# Reading a nanobody interface on a CARD domain protein

The target is a CARD domain-containing protein from Obtectomera, and the sequence may represent just one domain of it.

Target sequence: MAMTVDVCACLSQHKSTLLRELCDTNVLDVLVKKGLFSVNDLEVITSASGNEKCNYFIEVVSKQSGVKLQELCAVLNNECPKLAKELMNDRRKYVINGK

Starting nanobody: DVQLQESGGGSVQAGGSLTLSCTASGLTFGFHSMGWYRQAPGKERELIATILLKGGIIYKDSVQGRFIITRDNTGDNTKSTVTLQMNRLKPEDTAVYYCNTWDFRRGVSTWGQGTRVTVSS

The predicted pose of the binder on its target:
């Protein structure tokens, strides 16, 4: 089971890929459709640039837990294949550290 | 100050149609998303449909294909009307429907007073 702190740490280490996925995919629309992000979150992220897109995205993720966090991770895996691949590799590192 | 005028609710039999309308006035300059939310008794308010600043549209999955949201920004950019055409209504669509605007520049949401929709089986 993914922990919010672990997911946010992984996202923070992969901001360049996260930025590209936020720009190139419909991930934000899907997150809003599923009630995981608000319309306001989408509009703020869409209007922000560079590092601020990623920072705001991660801030919203930091508020998720339990079932909602699991749904969010599923959306990322489905909509953001490059990011999902990098996060999977990074999660192996966190598991090795005794988590 | 943004003011919202909602209309169009009421009672209808399952399978019927209703149209909701919301006119926003006092808009600063067309930098608002507009949409519809609903709240059934004992449930949280949920997004039904919204039109984004750049024109994209998001629907809740359970209404996709049945509900149609449109926006008319005729003339003056200080007014905008959003319409929700609700077709093939089901008893589970029974709720109070709220118009919402999000002012991107100010970071402020404005909510309508709510319009009751009742769908009888």
């Amino acid at each position: 089971m993914a922990m919010t702190v672990d997911v946010c740490a992984c996202l923070s280490q992969h901001k360049s890929t996260l930025l590209r996925e936020l720009c190139d995919t419909n991930v934000l629309d899907v997150l809003v459709k599923k009630g995981l992000f608000s319309v306001n979150d989408l509009e703020v992220i869409t209007s922000a640039s560079g590092n601020e897109k990623c920072n705001y995205f991660i801030e919203v993720v930091s508020k998720q837990s339990g079932v909602k966090l699991q749904e969010l991770c599923a959306v990322l895996n489905n909509e953001c294949p490059k990011l999902a691949k990098e996060l999977m590799n990074d999660r192996r590192k966190y598991v090795i550290n005794g988590k | 100050d943004v003011q919202l005028q909602e209309s169009g609710g009421g009672s209808v039999q399952a399978g019927g149609s209703l149209t909701l309308s919301c006119t926003a006035s006092g808009l600063t300059f067309g930098f608002h998303s507009m949409g519809w939310y609903r709240q059934a008794p004992g449930k949280e308010r949920e997004l039904i449909a919204t039109i984004l600043l750049k024109g994209g549209i998001i629907y809740k999955d359970s209404v996709q294909g049945r509900f149609i949201i449109t926006r008319d920004n005729t003339g003056d950019n200080t007014k905008s009307t959003v319409t929700l055409q609700m077709n093939r209504l089901k008893p589970e669509d029974t709720a109070v429907y709220y118009c919402n605007t999000w002012d991107f520049r100010r970071g402020v949401s404005t909510w309508g007073q709510g319009t009751r929709v009742t769908v009888s089986s």

The starting design sits against a helical patch of the target. In the binder's CDR2, L52 rests on target L42 and E43, L53 lies against E43 and hydrogen-bonds to it through the backbone, and I58 covers target D29, V32 and K33. Binder L47 and T50 meet target V39, while framework D61 forms a salt bridge with target K33. In CDR3, W102 lies against target N40 and E43, F104 meets target S47, and S109 hydrogen-bonds to target N40.

Residues are numbered sequentially along each chain, without an antibody numbering scheme. Every structure and binding outcome here comes from computational prediction, not measurement.

## Step 1: W to Y at position 102

Binder W102 spreads its double ring over target N40 and E43. Is a change to tyrosine worth making?

Result: Probably not; binding is predicted to fall sharply. The variant finds no reliable placement on the target. Tyrosine is still aromatic, but with these neighbours its smaller ring may leave too much space unfilled.

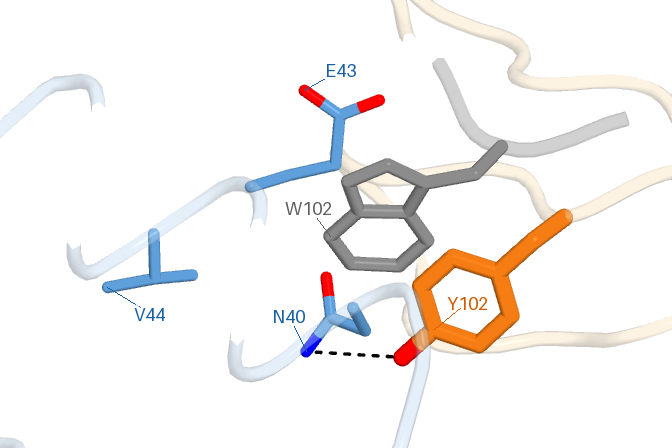
W to Y at position 102 beside target N40, E43 and V44, with the old side chain gray, the new one orange and target residues blue. These views use one predicted model apiece and draw its polar contacts as dashes; the text goes by what most predictions agree on, which may be fewer bonds.

## Step 2: L to G at position 53 and I to V at position 58

Binder L53 holds target E43, and I58 covers target D29, V32 and K33. Does shrinking both favour or disfavour binding?

Result: It strongly disfavours predicted binding, and the arrangement of the complex becomes uncertain. Both edits remove nonpolar surface, and glycine may also loosen the loop. Either could be responsible.

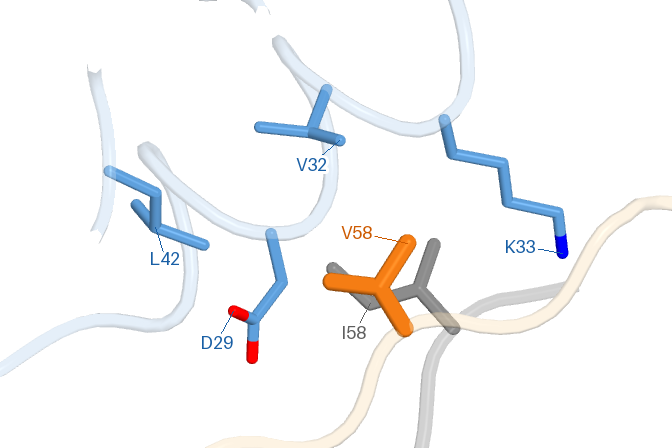
I to V at position 58, with target D29, V32, K33 and L42.

## Step 3: L to I at position 53

Binder L53 meets target E43 with both side chain and backbone. Would you expect its isomer to help the binder engage?

Result: No, it is predicted to hinder engagement, and no clear binding position emerges. Isoleucine branches closer to the backbone, which may suit the loop less well in its present surroundings.

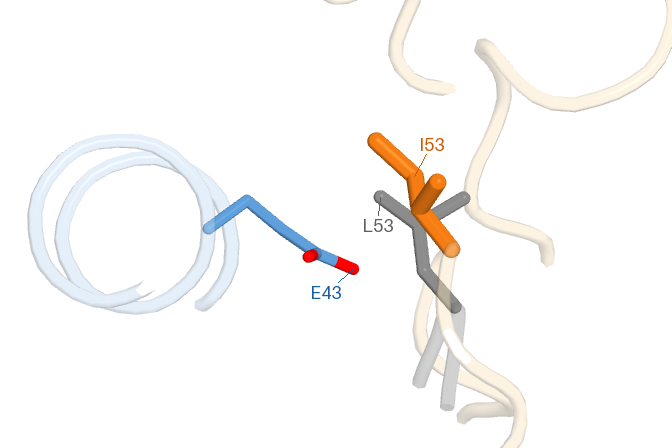
L to I at position 53, with target E43.

## Step 4: G to K at position 56

Binder G56, in CDR2, makes no consistent contact with the target. Is the design a worse binder with lysine there?

Result: Yes, it is predicted to bind worse, with no settled docking. No lost contact explains this. Glycine permits backbone angles that other residues resist, and the loop may rely on that freedom.

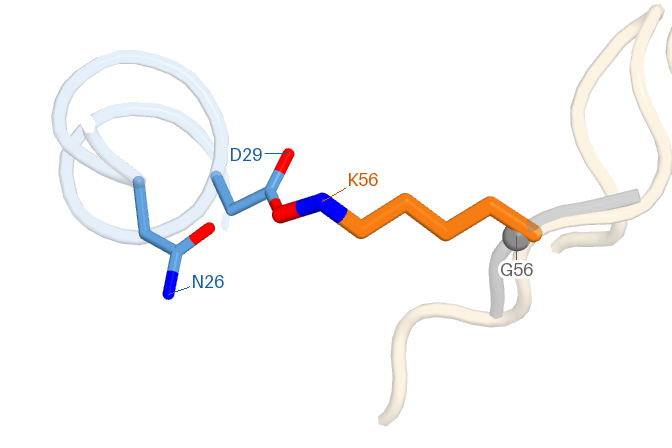
G to K at position 56, with target N26 and D29.

## Step 5: T to N at position 50 and F to K at position 104

Binder T50 leans on target V39, and F104 on target S47. Are asparagine and lysine an improvement or a regression?

Result: A predicted regression, leaving the binder's placement unclear. Both edits make contact residues more polar, which may weaken packing, but their effects cannot be separated.

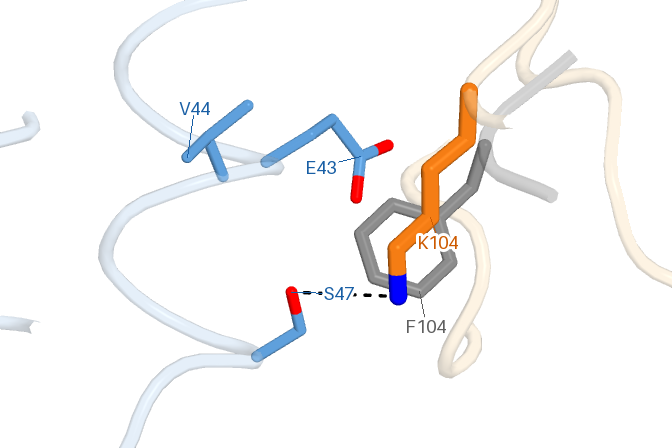
F to K at position 104, with target E43, V44 and S47.

## Step 6: L to N at position 53 and F to N at position 104

Binder L53 rests against target E43, and F104 against target S47. Is asparagine at both positions worth trying?

Result: Probably not; a large loss of binding is predicted, and no dependable complex forms. Two hydrophobic side chains give way to small amides, which may prefer water to this surface.

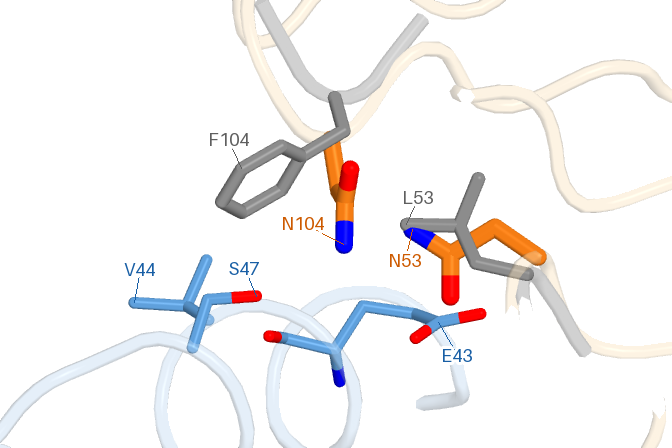
F to N at position 104 and L to N at position 53, laid onto the earlier design's pose, with target E43, V44 and S47.

## Step 7: L to I at position 52

Binder L52 nestles against target L42 and E43. Does isoleucine here favour or disfavour binding?

Result: It disfavours binding in the prediction, and the binder's position is poorly defined. Size and hydrophobicity hardly change, so shape is the likely issue.

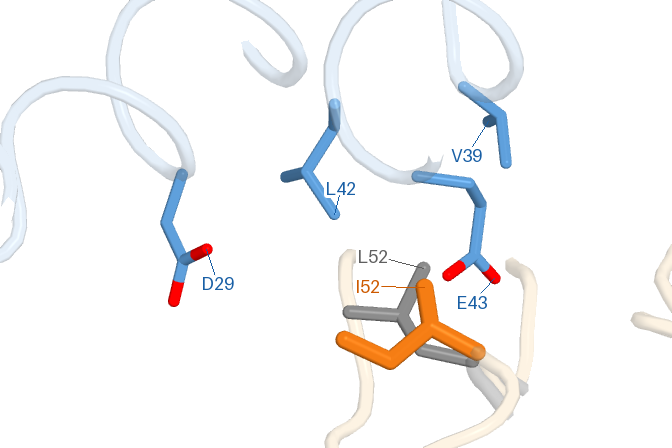
L to I at position 52, with target D29, V39, L42 and E43.

## Step 8: K to R at position 54

Binder K54, in CDR2, only grazes target T46. Would you expect arginine to help engagement?

Result: Yes, it is predicted to help, and this variant becomes the best design so far. R54 also just brushes T46, so that contact does not explain the gain. Arginine keeps the positive charge and offers more hydrogen-bond donors, which may suit this acidic patch.

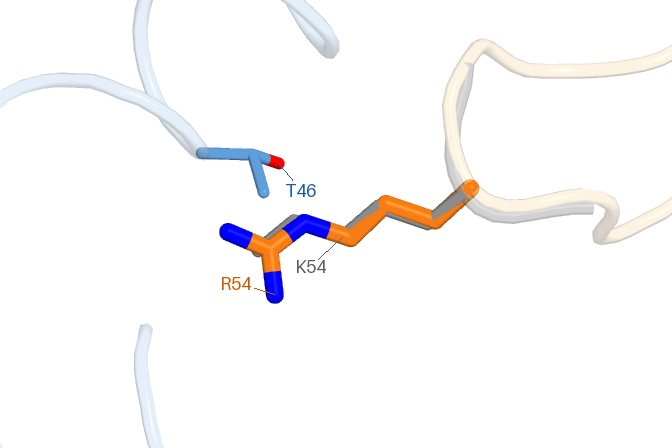
K to R at position 54, with target T46.

## Step 9: I to L at position 58 and W to Y at position 102

Binder I58 covers target D29, V32 and K33. In the design carrying R54, W102 hydrogen-bonds to target N40 and lies against N40, E43 and V44. Do these two edits make a worse binder than the best design so far?

Result: Yes, it is predicted to bind far worse, without a convincing placement. Tyrosine was already costly in step 1, so we cannot tell what leucine contributes.

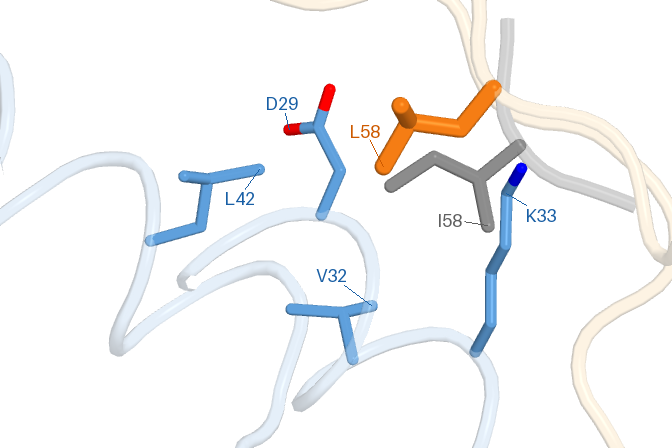
I to L at position 58, with target D29, V32, K33 and L42.

## Step 10: S to A at position 33

Binder S33, in CDR1, makes only glancing contact with target V39 and E43. Is removing its hydroxyl an improvement or a regression?

Result: A large predicted regression, with the docking left unresolved. Such faint contacts do not account for it. The hydroxyl may support the neighbouring loops in this particular design.

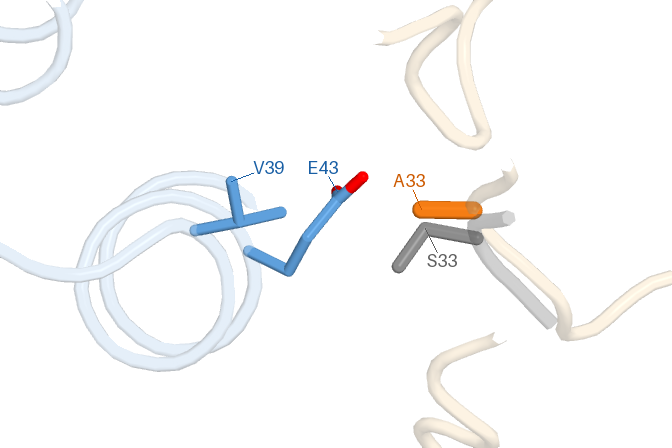
S to A at position 33, with target V39 and E43.

## Step 11: F to S at position 29 and W to Y at position 102

Binder F29 has no lasting contact with the target, whereas W102 engages target N40, E43 and V44. Is this pair of edits worth making?

Result: Probably not; predicted binding drops steeply, and no reliable complex appears. Losing F29 could disturb the fold of CDR1, but the tyrosine might explain the drop by itself.

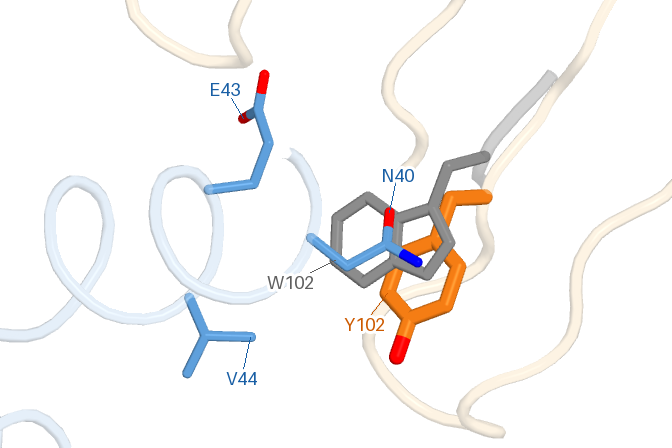
W to Y at position 102, with target N40, E43 and V44.

## Step 12: W to Y at position 102 and F to L at position 104

Binder W102 engages target N40, E43 and V44, while F104 now rests on target V44 and S47. Does making both smaller favour or disfavour binding?

Result: It favours predicted binding, and both edits join R54 in the best design so far. Y102 lies against N40 and E43, giving up tryptophan's hydrogen bond, while binder S109 regains its own bond to N40. L104 settles on E43 and V44.

Tyrosine fared badly in every variant that kept F104, so the two positions probably need to fit each other. Leucine is not tested alone, and the credit belongs to the pair.

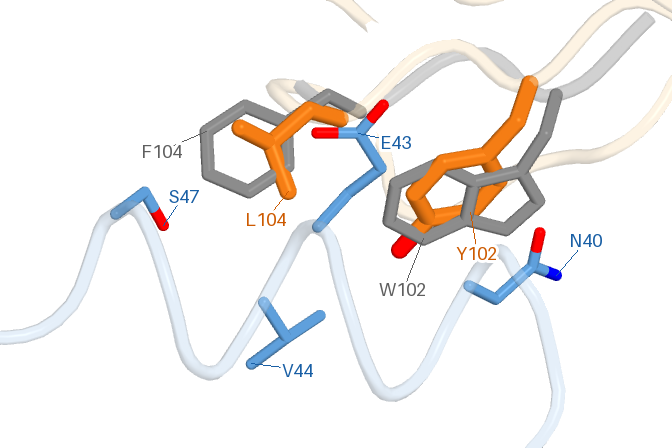
W to Y at position 102 and F to L at position 104, with target N40, E43, V44 and S47.

## Step 13: S to D at position 33 and L to S at position 104

Binder S33 skims target V39 and E43, and L104 covers target E43 and V44. Would you expect aspartate and serine to help engagement?

Result: No, they are predicted to hinder it severely, leaving no clear docking. Aspartate may repel E43, and serine gives up most of leucine's packing surface. Either or both could matter.

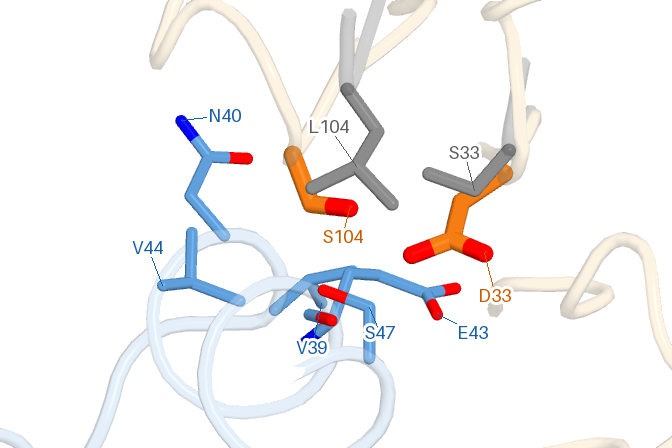
L to S at position 104 and S to D at position 33, laid onto the earlier design's pose, with target V39, N40, E43, V44 and S47.

## Step 14: H to F at position 32 and L to Y at position 104

Binder H32 has no regular partner on the target, while L104 meets target E43 and V44. Is the binder worse after both edits than the best design so far?

Result: Yes, far worse in the prediction, and its placement is uncertain. A ring at 104 may again sit poorly beside Y102, although F32 could also disturb CDR1.

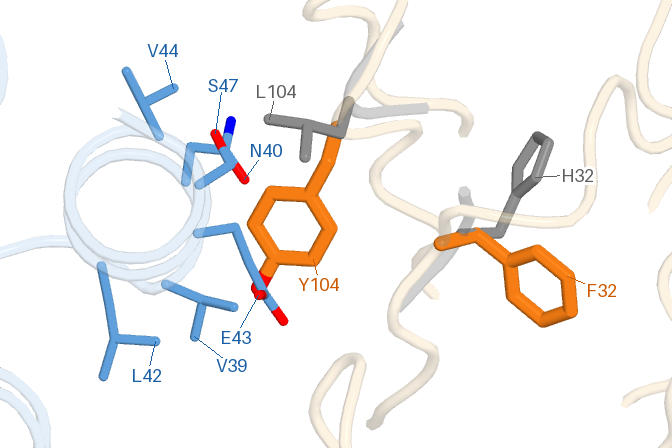
L to Y at position 104 and H to F at position 32, laid onto the earlier design's pose, with target residues including N40, E43 and V44.

## Step 15: S to A at position 33 and L to I at position 53

Binder S33 lightly touches target V39 and E43, and L53 holds E43 through packing and a backbone hydrogen bond. Are these edits together an improvement or a regression over the best design so far?

Result: A predicted improvement, and both are carried forward. A33 now sits against E43, and I53 keeps both of leucine's interactions. The gain comes despite the loss of a salt bridge that binder R54 made with target D29 in the preceding best design.

Each edit lowered predicted binding alone in an earlier design. They may complement each other around E43, or they may depend on the changes made since.

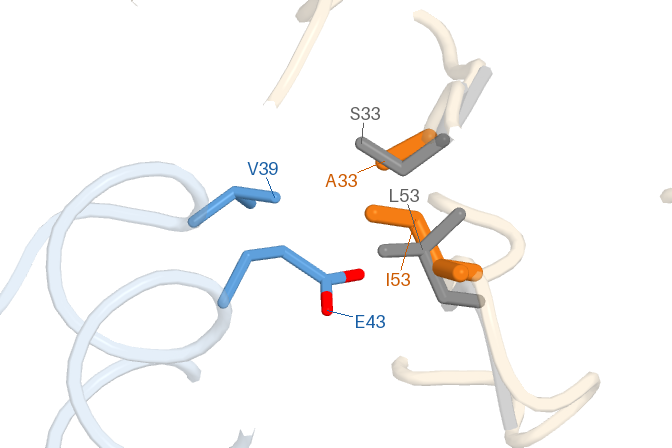
L to I at position 53 and S to A at position 33, with target V39 and E43.

## Step 16: I to D at position 53

Binder I53 lies against target E43 and hydrogen-bonds to it through the backbone. Is aspartate worth putting here?

Result: Probably not; binding is predicted to fall a long way, with no trustworthy placement. The edit removes hydrophobic surface and brings a negative charge close to E43, so poor packing and repulsion probably combine.

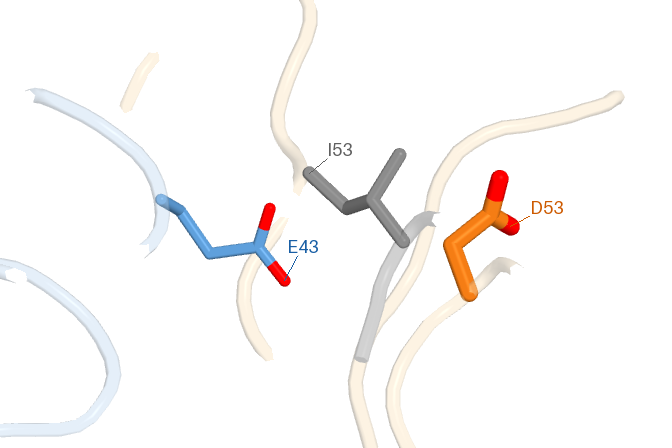
I to D at position 53, with target E43.

## Step 17: T to E at position 50 and L to V at position 104

Binder T50 contacts target V39, and L104 contacts target E43 and V44. Do glutamate and valine favour or disfavour binding?

Result: They strongly disfavour predicted binding, and the complex is poorly defined. Burying a charge against V39 would be costly, and valine may be too short at 104. Neither edit is isolated.

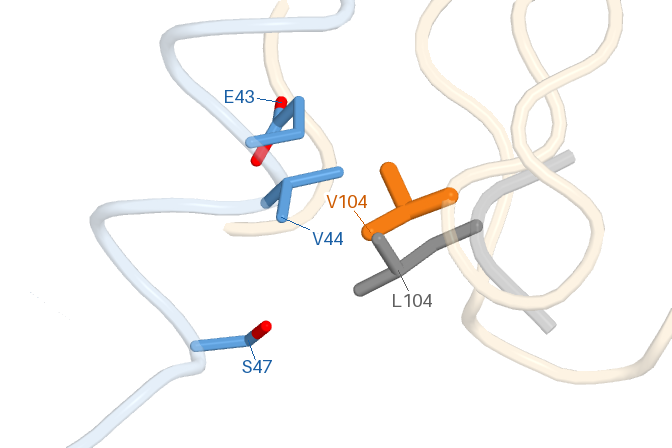
L to V at position 104, laid onto the earlier design's pose, with target E43, V44 and S47.

## The final design and what the target wants

The best design overall comes from step 15 and carries A33, I53, R54, Y102 and L104. It is predicted to bind far better than the start, with moderate confidence in the modelled interface.

Final nanobody: DVQLQESGGGSVQAGGSLTLSCTASGLTFGFHAMGWYRQAPGKERELIATILIRGGIIYKDSVQGRFIITRDNTGDNTKSTVTLQMNRLKPEDTAVYYCNTYDLRRGVSTWGQGTRVTVSS

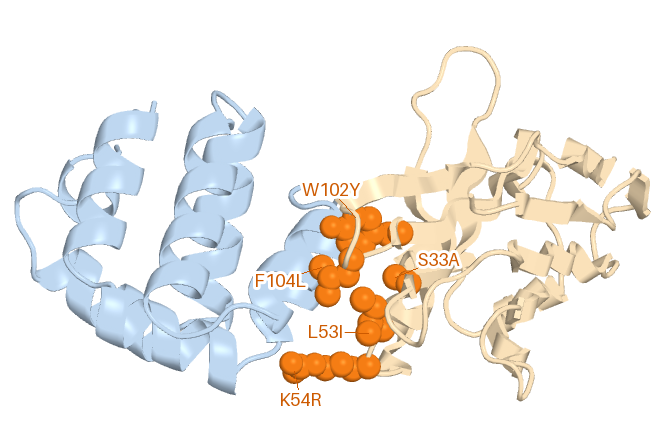
The whole final complex, with the target pale blue, the binder pale orange and the side chains that differ from the start as orange spheres.

The predictions favour a close, largely nonpolar fit around target E43, whose side chain offers a carbon stem as well as a charge. Binder A33, L52, I53, Y102 and L104 surround it, and position 53 adds a backbone hydrogen bond. Leucine is preferred to isoleucine at 52. Positions 33 and 53 do best as alanine with isoleucine, and 102 and 104 as tyrosine with leucine, so each pair is best kept together.

Around this centre, the favoured design keeps binder L47 and T50 on target V39, I58 over target D29, V32 and K33, D61 paired with target K33, and S109 bonded to target N40. Arginine is preferred to lysine at 54, beside target T46, and glycine to lysine at 56.

The predictions argue against an acidic residue at 53. Less firmly, since the edits came in pairs, they also discourage aspartate at 33, asparagine or glutamate at 50, replacing I58, and polar or shorter side chains at 104. Even a conservative edit here needs judging alongside its neighbours.